Researcher: The target is a DNA-binding protein from Nonomuraea. What is the site like?

Modeller: It spans exposed strands, with helices and loops alongside, and mixes hydrophobic patches with many acidic side chains. Every structure and verdict here is computed by a predictive model, and none is a laboratory measurement.

Researcher: The target sequence is MISWDFSITLNRAPTGEELDALFEAGLDDCSVSGGFTDGKVHVMCDREAETMLDAIASVVAQIKTVPGLWPLGVGEDDGVTLGDAARRHGGRTQASLRQLATGQRGPGGFPAPLIEADNISIYSWAEVSEWLRTRMGDDIPQENPDVVLADALVKVNCRARAAHREEGLRQLFEAIA

The starting design, a 76-residue minibinder, is MKEIDEEIFRKMAEQLLKKGKSLNEIFRILFRFFKRRGFDLGEFYFYFALFLKENGLDYEFFFFLGFRFFLRKLER

The predicted pose of the binder on its target:
């Protein structure tokens, strides 16, 4: 089973009791970050599942068990290992990316890692994917389609919640499915 | 689960700060790095809070998280 990386934006910071409830629901494998000037709170996840959408759904379901907490968005973090980058790419192996990163193959100038220690290097996916598009001609989507779909669904649900139209949204979804 | 080396944590955090990364970006990059190594999440929160404090930044949210995880460890 594959471990999928993604982040969920929360509507607010959980209280101590809400944090405990999240961990009891199974989010002890995720981090919560926040308290920055933008006021946003993020749950960073690595979750094993058959598909990325399954992984996202499982985390969202756990968040929703806590009254007063709900997701505002879904995203992918920019920091990646070369293994993560290969998974996002889908057409290159980790070994291929390492050969490009070390200069063993390709035109040189592969982006430097953001941080490197103990044989672990974290790269910027934005930098790596842009380099691959421009220097190697790779066809790489801007975002993972499961993330795009999950983020769109979460945002539509937020609007329905704010407008008190959740049941109407459910009925519409069932009608077009 | 591996212990986080405070000196390595601090050096990496400061390198990212000097590169102009936001605090949220620094948190995310370091979390990704230490997650690959295996780590204690409470310890991670404490070291991130310490980094913030040493740079004159608001550290209370992450100190609270670290403390909450520490208490959960003692109860188990």
């Amino acid at each position: 089973m594959i471990s999928w990386d993604f982040s969920i934006t929360l509507n607010r910071a959980p209280t101590g009791e809400e944090l405990d409830a999240l961990f009891e629901a199974g989010l002890d494998d995720c981090s919560v970050s926040g308290g920055f000037t933008d006021g946003k709170v993020h749950v960073m996840c690595d979750r094993e599942a058959e598909t990325m959408l399954d992984a996202i759904a499982s985390v969202v379901a756990q968040i929703k068990t806590v009254p007063g907490l709900w997701p505002l968005g879904v995203g992918e973090d920019d920091g990646v290992t070369l293994g993560d980058a290969a998974r996002r790419h889908g057409g290159r192996t980790q070994a291929s990316l390492r050969q490009l990163a070390t200069g063993q193959r390709g035109p040189g100038g592969f982006p430097a890692p953001l941080i490197e220690a103990d044989n672990i290097s974290i790269y910027s996916w934005a930098e790596v994917s842009e380099w691959l598009r421009t220097r190697m001609g790779d066809d790489i989507p801007q975002e993972n389609p499961d993330v795009v779909l999950a983020d769109a669904l979460v945002k539509v649900n937020c609007r329905a919640r704010a407008a008190h139209r959740e049941e109407g949204l459910r009925q519409l979804f069932e009608a077009i499915a | 689960m591996k212990e986080i080396d405070e000196e390595i944590f601090r050096k990496m955090a400061e390198q990212l700060l000097k590169k102009g990364k936001s605090l949220n970006e620094i948190f995310r990059i370091l979390f990704r790095f230490f997650k690959r190594r295996g780590f204690d999440l409470g310890e991670f929160y404490f070291y991130f809070a310490l980094f913030l404090k040493e740079n004159g930044l608001d550290y209370e949210f992450f100190f609270f998280l670290g403390f909450r995880f520490f208490l959960r460890k003692l109860e188990r």

How do they meet?

Modeller: Binder helix 1 lies against target Leu114 and Ile115. Helix 2 runs across target Phe36, Met44 and Ile122, with its arginines near target Asp5 and Asp77. Helix 4 covers target Gly34, Leu19 and Phe23. This is our initial template, the design each candidate is built from and compared with until a better one replaces it.

Researcher: What does F31Q+R32N do?

Modeller: The calculation disfavors it. Binder Gln31 still meets target Ser31 and Met44, but with a polar amide replacing a ring. Binder Asn32 hydrogen-bonds to target Asp77, whereas arginine formed salt bridges with Asp5 and Asp77. Either loss could matter.

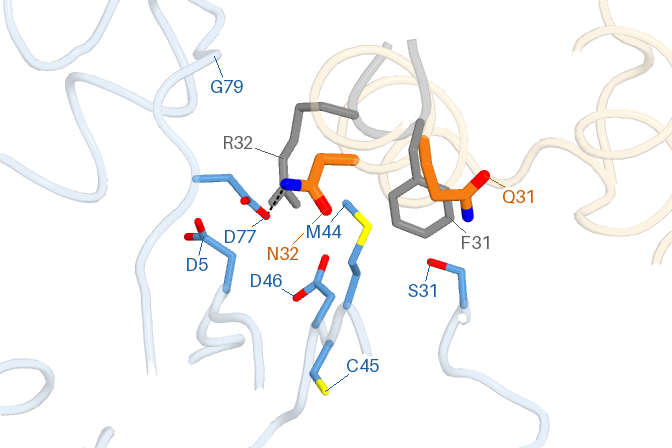
F31Q+R32N near target Ser31, Met44, Asp5 and Asp77, with old side chains gray, new ones orange and target residues blue. Throughout, dashed lines are the polar contacts of just the one model drawn; some don't hold up in repeat predictions, and the text doesn't count them.

Researcher: And M12I+N24T?

Modeller: This pair is also disfavored. Binder position 12 still touches target Ile115, and position 24 still touches target Phe36. Both new side chains branch close to the backbone, which may suit helices poorly, but the contacts offer no clear cause.

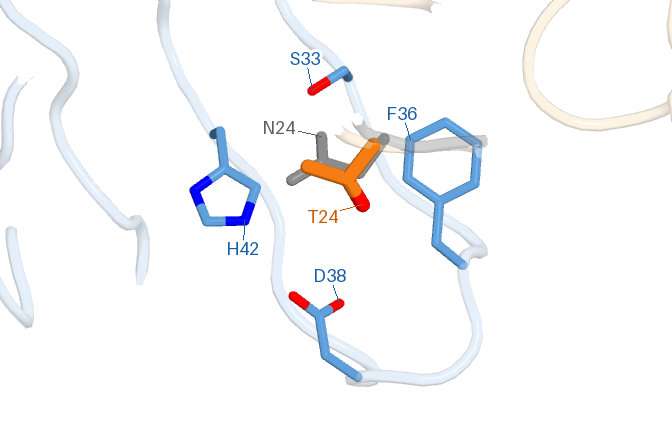
N24T beside target Ser33, Phe36, Asp38 and His42.

Researcher: How does F61Y+R76K fare?

Modeller: It comes out about level. Binder Phe61 lay on target Ser33 and Gly34; tyrosine lies on Ala13 and Gly34 and hydrogen-bonds to the Pro14 backbone. Binder Lys76 only grazes target Asp28. The template stays.

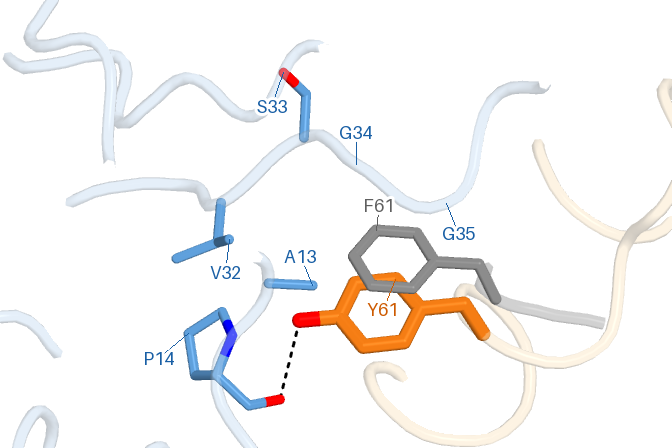
F61Y with target Ala13, Pro14, Ser33 and Gly34.

Researcher: What about R28T+E60R?

Modeller: The calculation favors it, and it becomes the template. Binder Thr28 stays against target Met44 and Asp77 but loses arginine's salt bridge to Asp77 and hydrogen bond to His42. Binder Asn24 gains a hydrogen bond to target Ser33. Position 60 has no lasting contact either way, though its charge reversal might suit this acidic target. Neither swap can be credited alone.

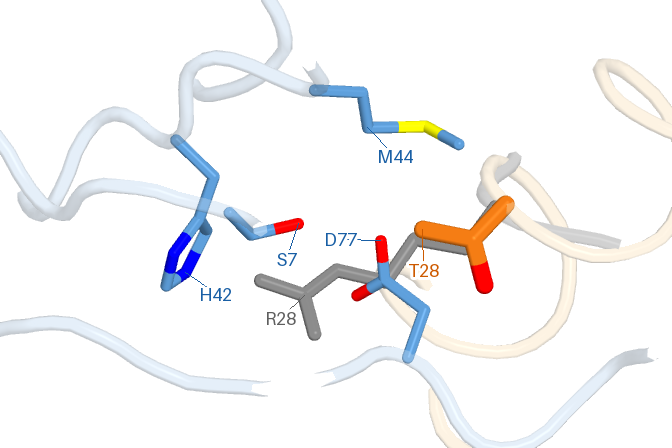
R28T among target Ser7, His42, Met44 and Asp77.

Researcher: What happens with K21F?

Modeller: The calculation has no preference, so we keep the template. Binder Lys21 merely brushed target Leu114, and phenylalanine rests against it. However, the pose shifts and binder Leu16 and Ile29 leave that leucine, so gains and losses may cancel.

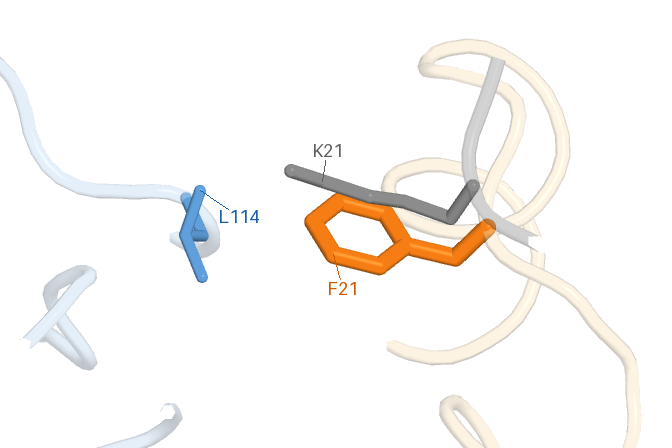
K21F next to target Leu114.

Researcher: And K19R+I29A?

Modeller: Again there is little difference, and neither swap is kept. Binder Lys19 hydrogen-bonded to the target's Leu114 backbone; arginine reaches the Ala112 and Pro113 backbone and pairs with Glu127. Binder Ala29 largely gives up isoleucine's contact with target Leu114, Ile115 and Ile122. Polar gains may offset the lost hydrophobic contact.

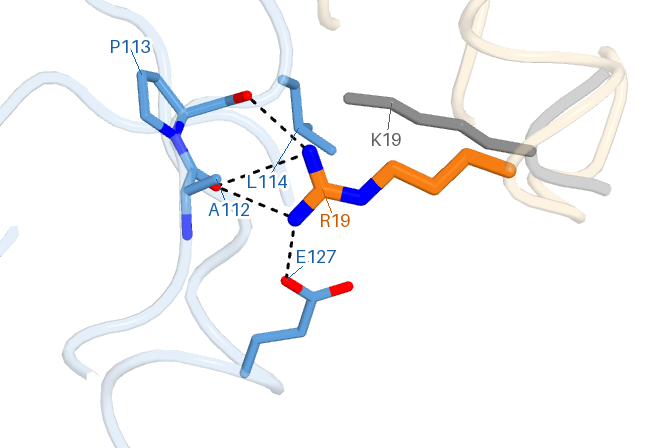
K19R with target Ala112, Pro113, Leu114 and Glu127.

Researcher: What of L23F+F27L?

Modeller: It is strongly disfavored. Binder position 23 still meets target Phe36, and position 27 keeps target Ser33 and adds Met44. But binder Asn24 loses its bond to target Ser33, and binder Ile29 leaves target Leu114 and Ile115. Moving the ring preserves hydrophobicity, so shape is the likelier problem.

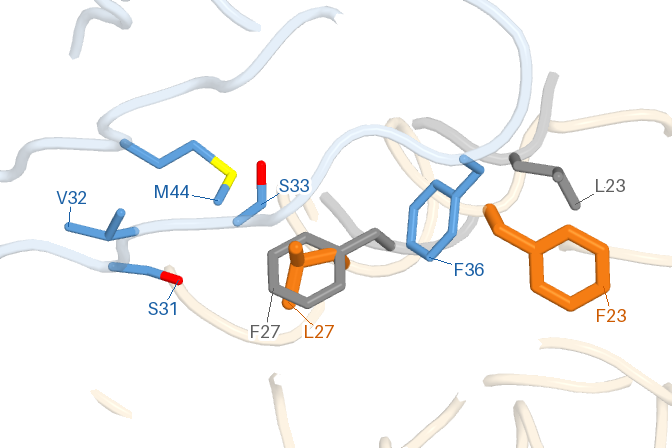
L23F+F27L facing target Ser33, Phe36 and Met44.

Researcher: How is L16E+F64I judged?

Modeller: The calculation disfavors it by a wide margin. Binder Leu16 nestled against target Leu114 and Ile115, which glutamate scarcely reaches. Binder Ile64 loses the ring's contact with target Gly16. A charge beside a greasy patch is plausibly costly, though both swaps remove contact.

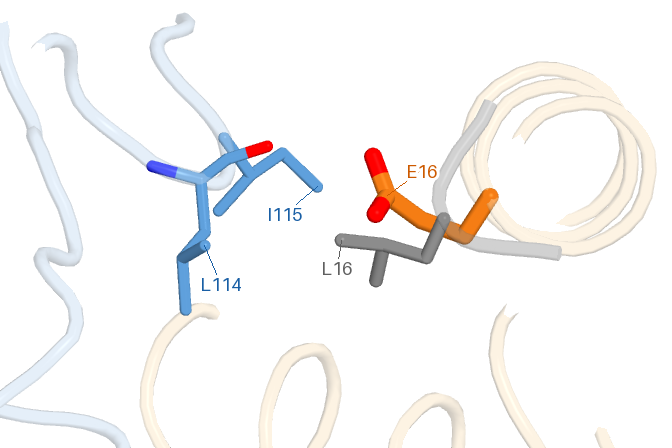
L16E beside target Leu114 and Ile115.

Researcher: And F33Y?

Modeller: It is neither favored nor disfavored. The binder's ring keeps target Ile115, Ala117, Ile120 and Ile122, and tyrosine adds a hydrogen bond to the Ala117 backbone. Such a bond must compete with water, which may explain the lack of gain. Phenylalanine stays.

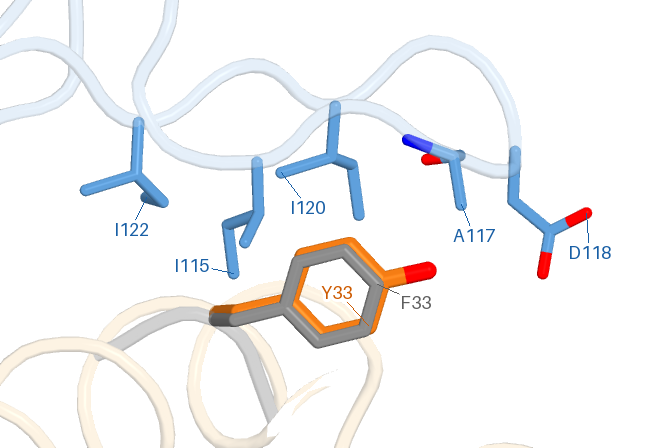
F33Y among target Ile115, Ala117, Ile120 and Ile122.

Researcher: What does F62D do?

Modeller: This swap is favored and enters the template. Binder Phe62 lay over target Ser33, Gly34 and Phe36, while aspartate sits by Ala13 and Gly35. The pose shifts: binder Ile8, Lys11 and Met12 gain target Asp118, Ala117 and Ile120 respectively, as binder Ile29 and Phe33 leave target Ile115. Aspartate makes no salt bridge, so removing the bulky ring may simply allow better seating.

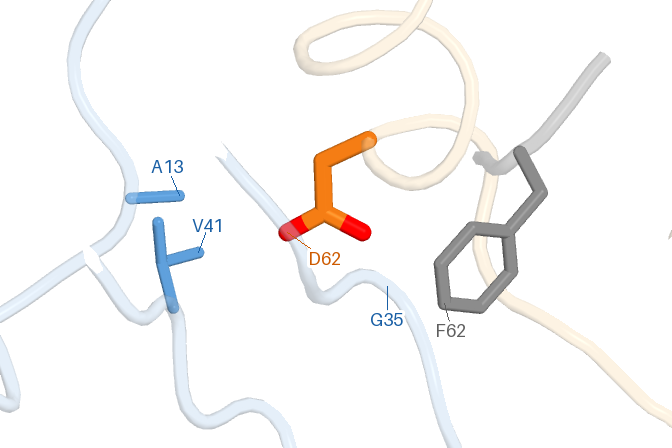
F62D near target Ala13, Gly35 and Val41, with the old binder superimposed on the new pose.

Researcher: What about T28R+R37Q?

Modeller: The calculation favors this candidate, making it the new template. Binder Thr28 touched only target Met44; the restored arginine also reaches His42 and forms a salt bridge with Asp77. Binder Arg37 skimmed target Thr81, and glutamine has no persistent partner. The bridge is a tempting explanation, but an earlier candidate improved while losing it, and Gln37 may contribute.

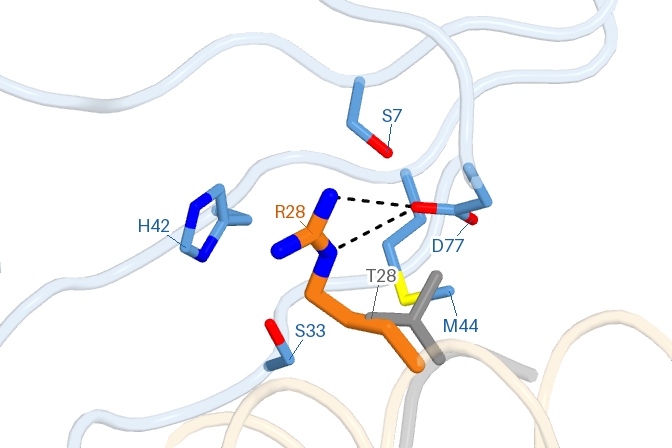
T28R with target His42, Met44 and Asp77.

Researcher: And R28Y+F33Y?

Modeller: That combination is disfavored. Binder Tyr28 hydrogen-bonds to target Ser7 and loses the Asp77 bridge, while binder Arg32 loses its bonds to target Ser7 and the Phe6 backbone. Binder position 33 keeps target Thr81, Ile120 and Ile122. Since F33Y alone was neutral earlier, I suspect the ring at 28 disturbs Arg32.

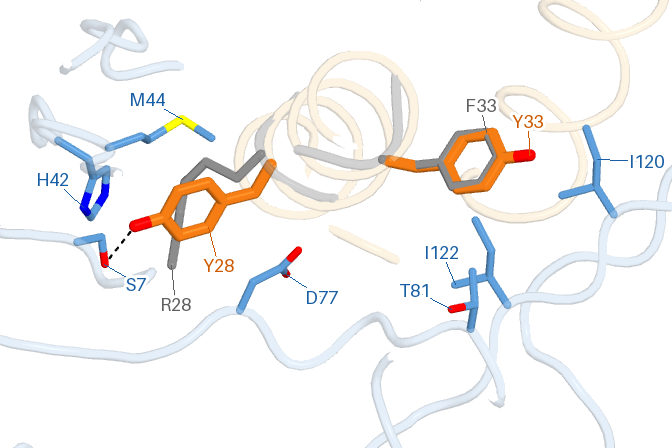
R28Y+F33Y with target Ser7, His42, Met44, Thr81, Ile120 and Ile122.

Researcher: How does I29R+R36K do?

Modeller: It is heavily disfavored, and the binder cannot be placed reliably. In the template, binder Ile29 touches target Gly79, and binder Arg36 forms salt bridges with target Asp5, Asp46 and Asp84. Lysine may not span those acids, or arginine may be too large at 29, where alanine was tolerated. Without a trustworthy structure, both are guesses.

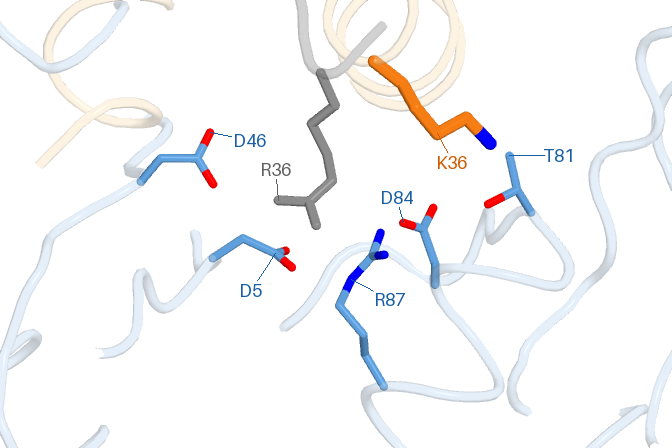
R36K near target Asp5, Asp46, Asp84 and Arg87, with the variant superimposed on the earlier design's pose.

Researcher: What about D58S?

Modeller: The calculation is indifferent, and the template stands. Either residue at this binder loop position only brushes target Thr37, so the charge seems unimportant.

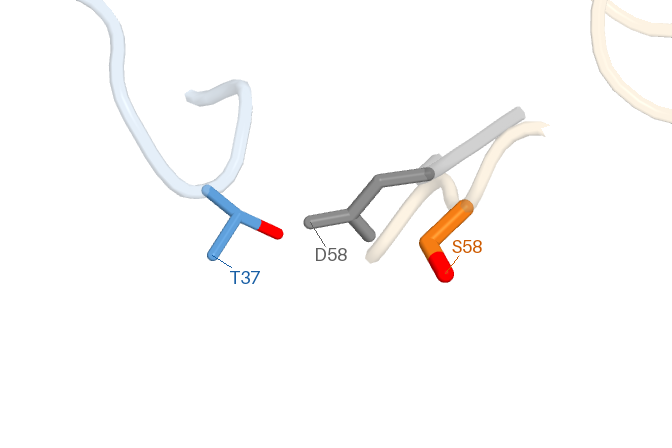
D58S beside target Thr37.

Researcher: And R28Q?

Modeller: It comes out about even, so arginine stays. Binder Gln28 keeps target Met44 but loses His42 and the Asp77 salt bridge. That bridge therefore looks dispensable, and its loss probably does not explain the tyrosine result.

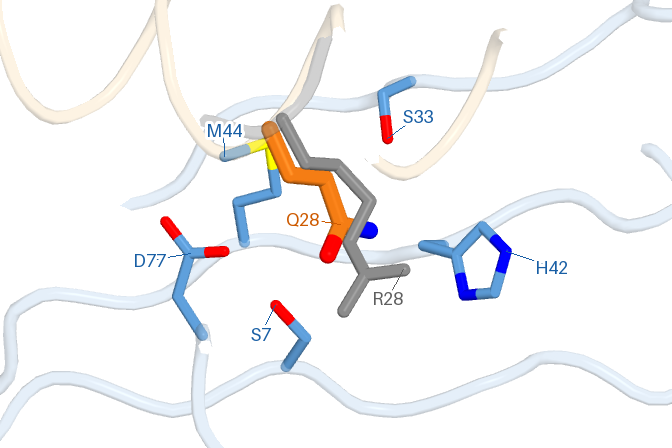
R28Q among target His42, Met44 and Asp77.

Researcher: What does F33Y+K73I give?

Modeller: Neither it nor the template is favored, and it is set aside. Binder Tyr33 keeps the same neighbors, target Thr81, Ile120 and Ile122. Binder Ile73 trades lysine's hydrogen bonds to target Ser31 and the Cys30 backbone for contact with Phe23, apparently a fair exchange.

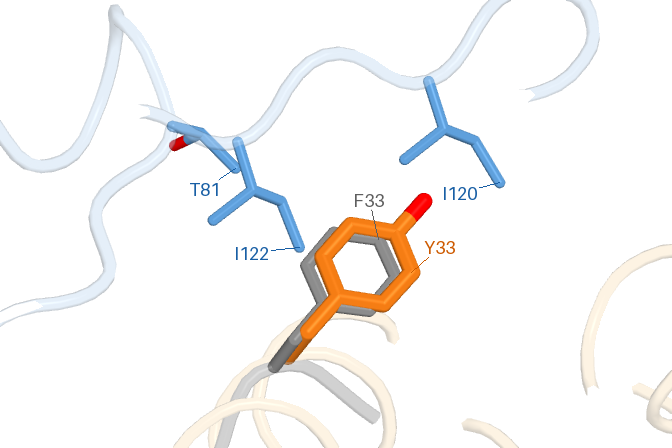
F33Y against target Thr81, Ile120 and Ile122.

Researcher: How about M12F?

Modeller: The calculation disfavors it. Binder Met12 touches target Ile115 and Ile120; phenylalanine keeps Ile115 but exchanges Ile120 for Ala117. Together with the isoleucine candidate, this suggests that a flexible, unbranched chain fits best.

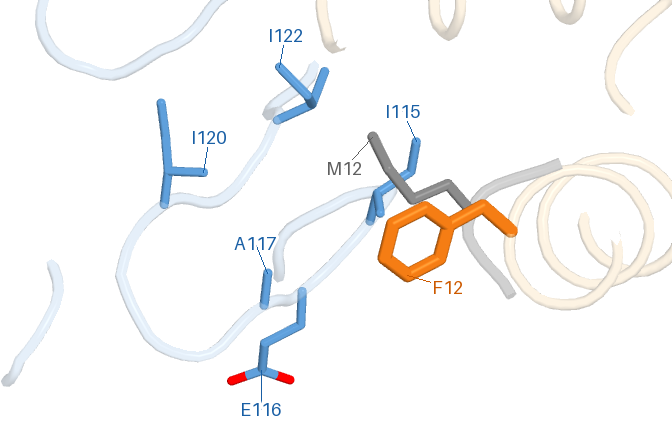
M12F near target Ile115, Ala117 and Ile120.

Researcher: And R32N+K73I?

Modeller: The result is essentially unchanged, so the template remains. Binder Arg32 bridged target Asp46 and Asp77 and hydrogen-bonded to Ser7 and the Phe6 and Cys45 backbone; asparagine bonds only to Asp77. Binder Ile73 again meets target Phe23 and Asp28. The contacts don't explain why so large a loss is tolerated. It casts some suspicion on Gln31 in F31Q+R32N, although that template differed.

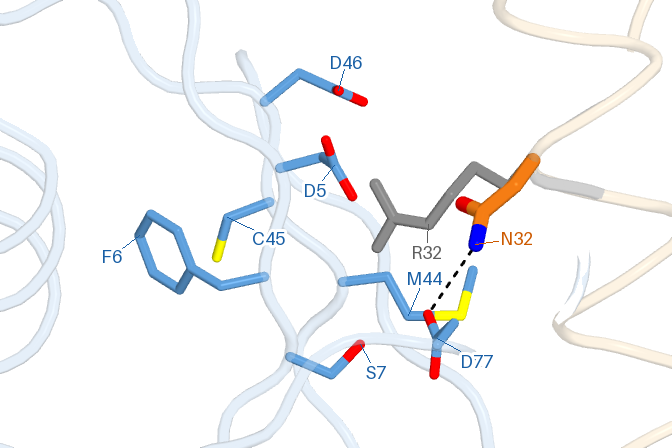
R32N with target Phe6, Ser7, Cys45, Asp46 and Asp77.

Researcher: Which design is best overall?

Modeller: The current template, which carries R37Q+E60R+F62D, with position 28 back to arginine. The calculation favors it greatly over the start and is confident of its interface, though real binding is unknown.

Its sequence is MKEIDEEIFRKMAEQLLKKGKSLNEIFRILFRFFKRQGFDLGEFYFYFALFLKENGLDYRFDFFLGFRFFLRKLER

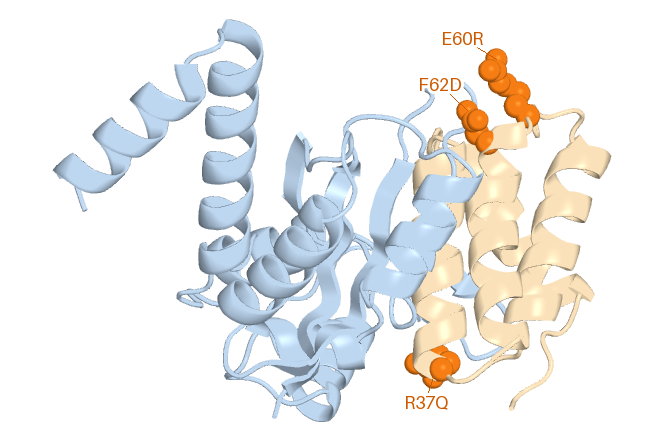
The whole final complex, with the target pale blue, the binder pale orange and side chains that differ from the start as orange spheres.

Researcher: What does this target want from a binder?

Modeller: The predictions favor a well-fitted hydrophobic face. That means binder Met12 and Leu16 against target Ile115, Leu23 and Phe27 against target Phe36, Phe31 on target Met44, and phenylalanine or tyrosine at 33 against target Ile120 and Ile122. On helix 4, binder Leu65 and Phe69 cover target Leu19, though neither was varied.

Basic residues line the acidic surface: binder Arg28, Arg32, Lys35 and Arg36 face the cluster of target Asp5, Asp46, Asp77 and Asp84, while binder Arg68, Arg72 and Arg76 face target Asp20, Glu24 and Asp28. Some of these bridges appear optional, since glutamine serves at 28 and asparagine can serve at 32. At binder position 62, aspartate is favored over phenylalanine, the only gain traced to a single swap.

The predictions argue against phenylalanine at binder position 12 and probably tyrosine at 28. They most strongly disfavor L23F+F27L, L16E+F64I and I29R+R36K, although the blame within each pair is unresolved. An added hydrogen bond or hydrophobic contact often brings no gain, so judge each swap by how the whole binder sits.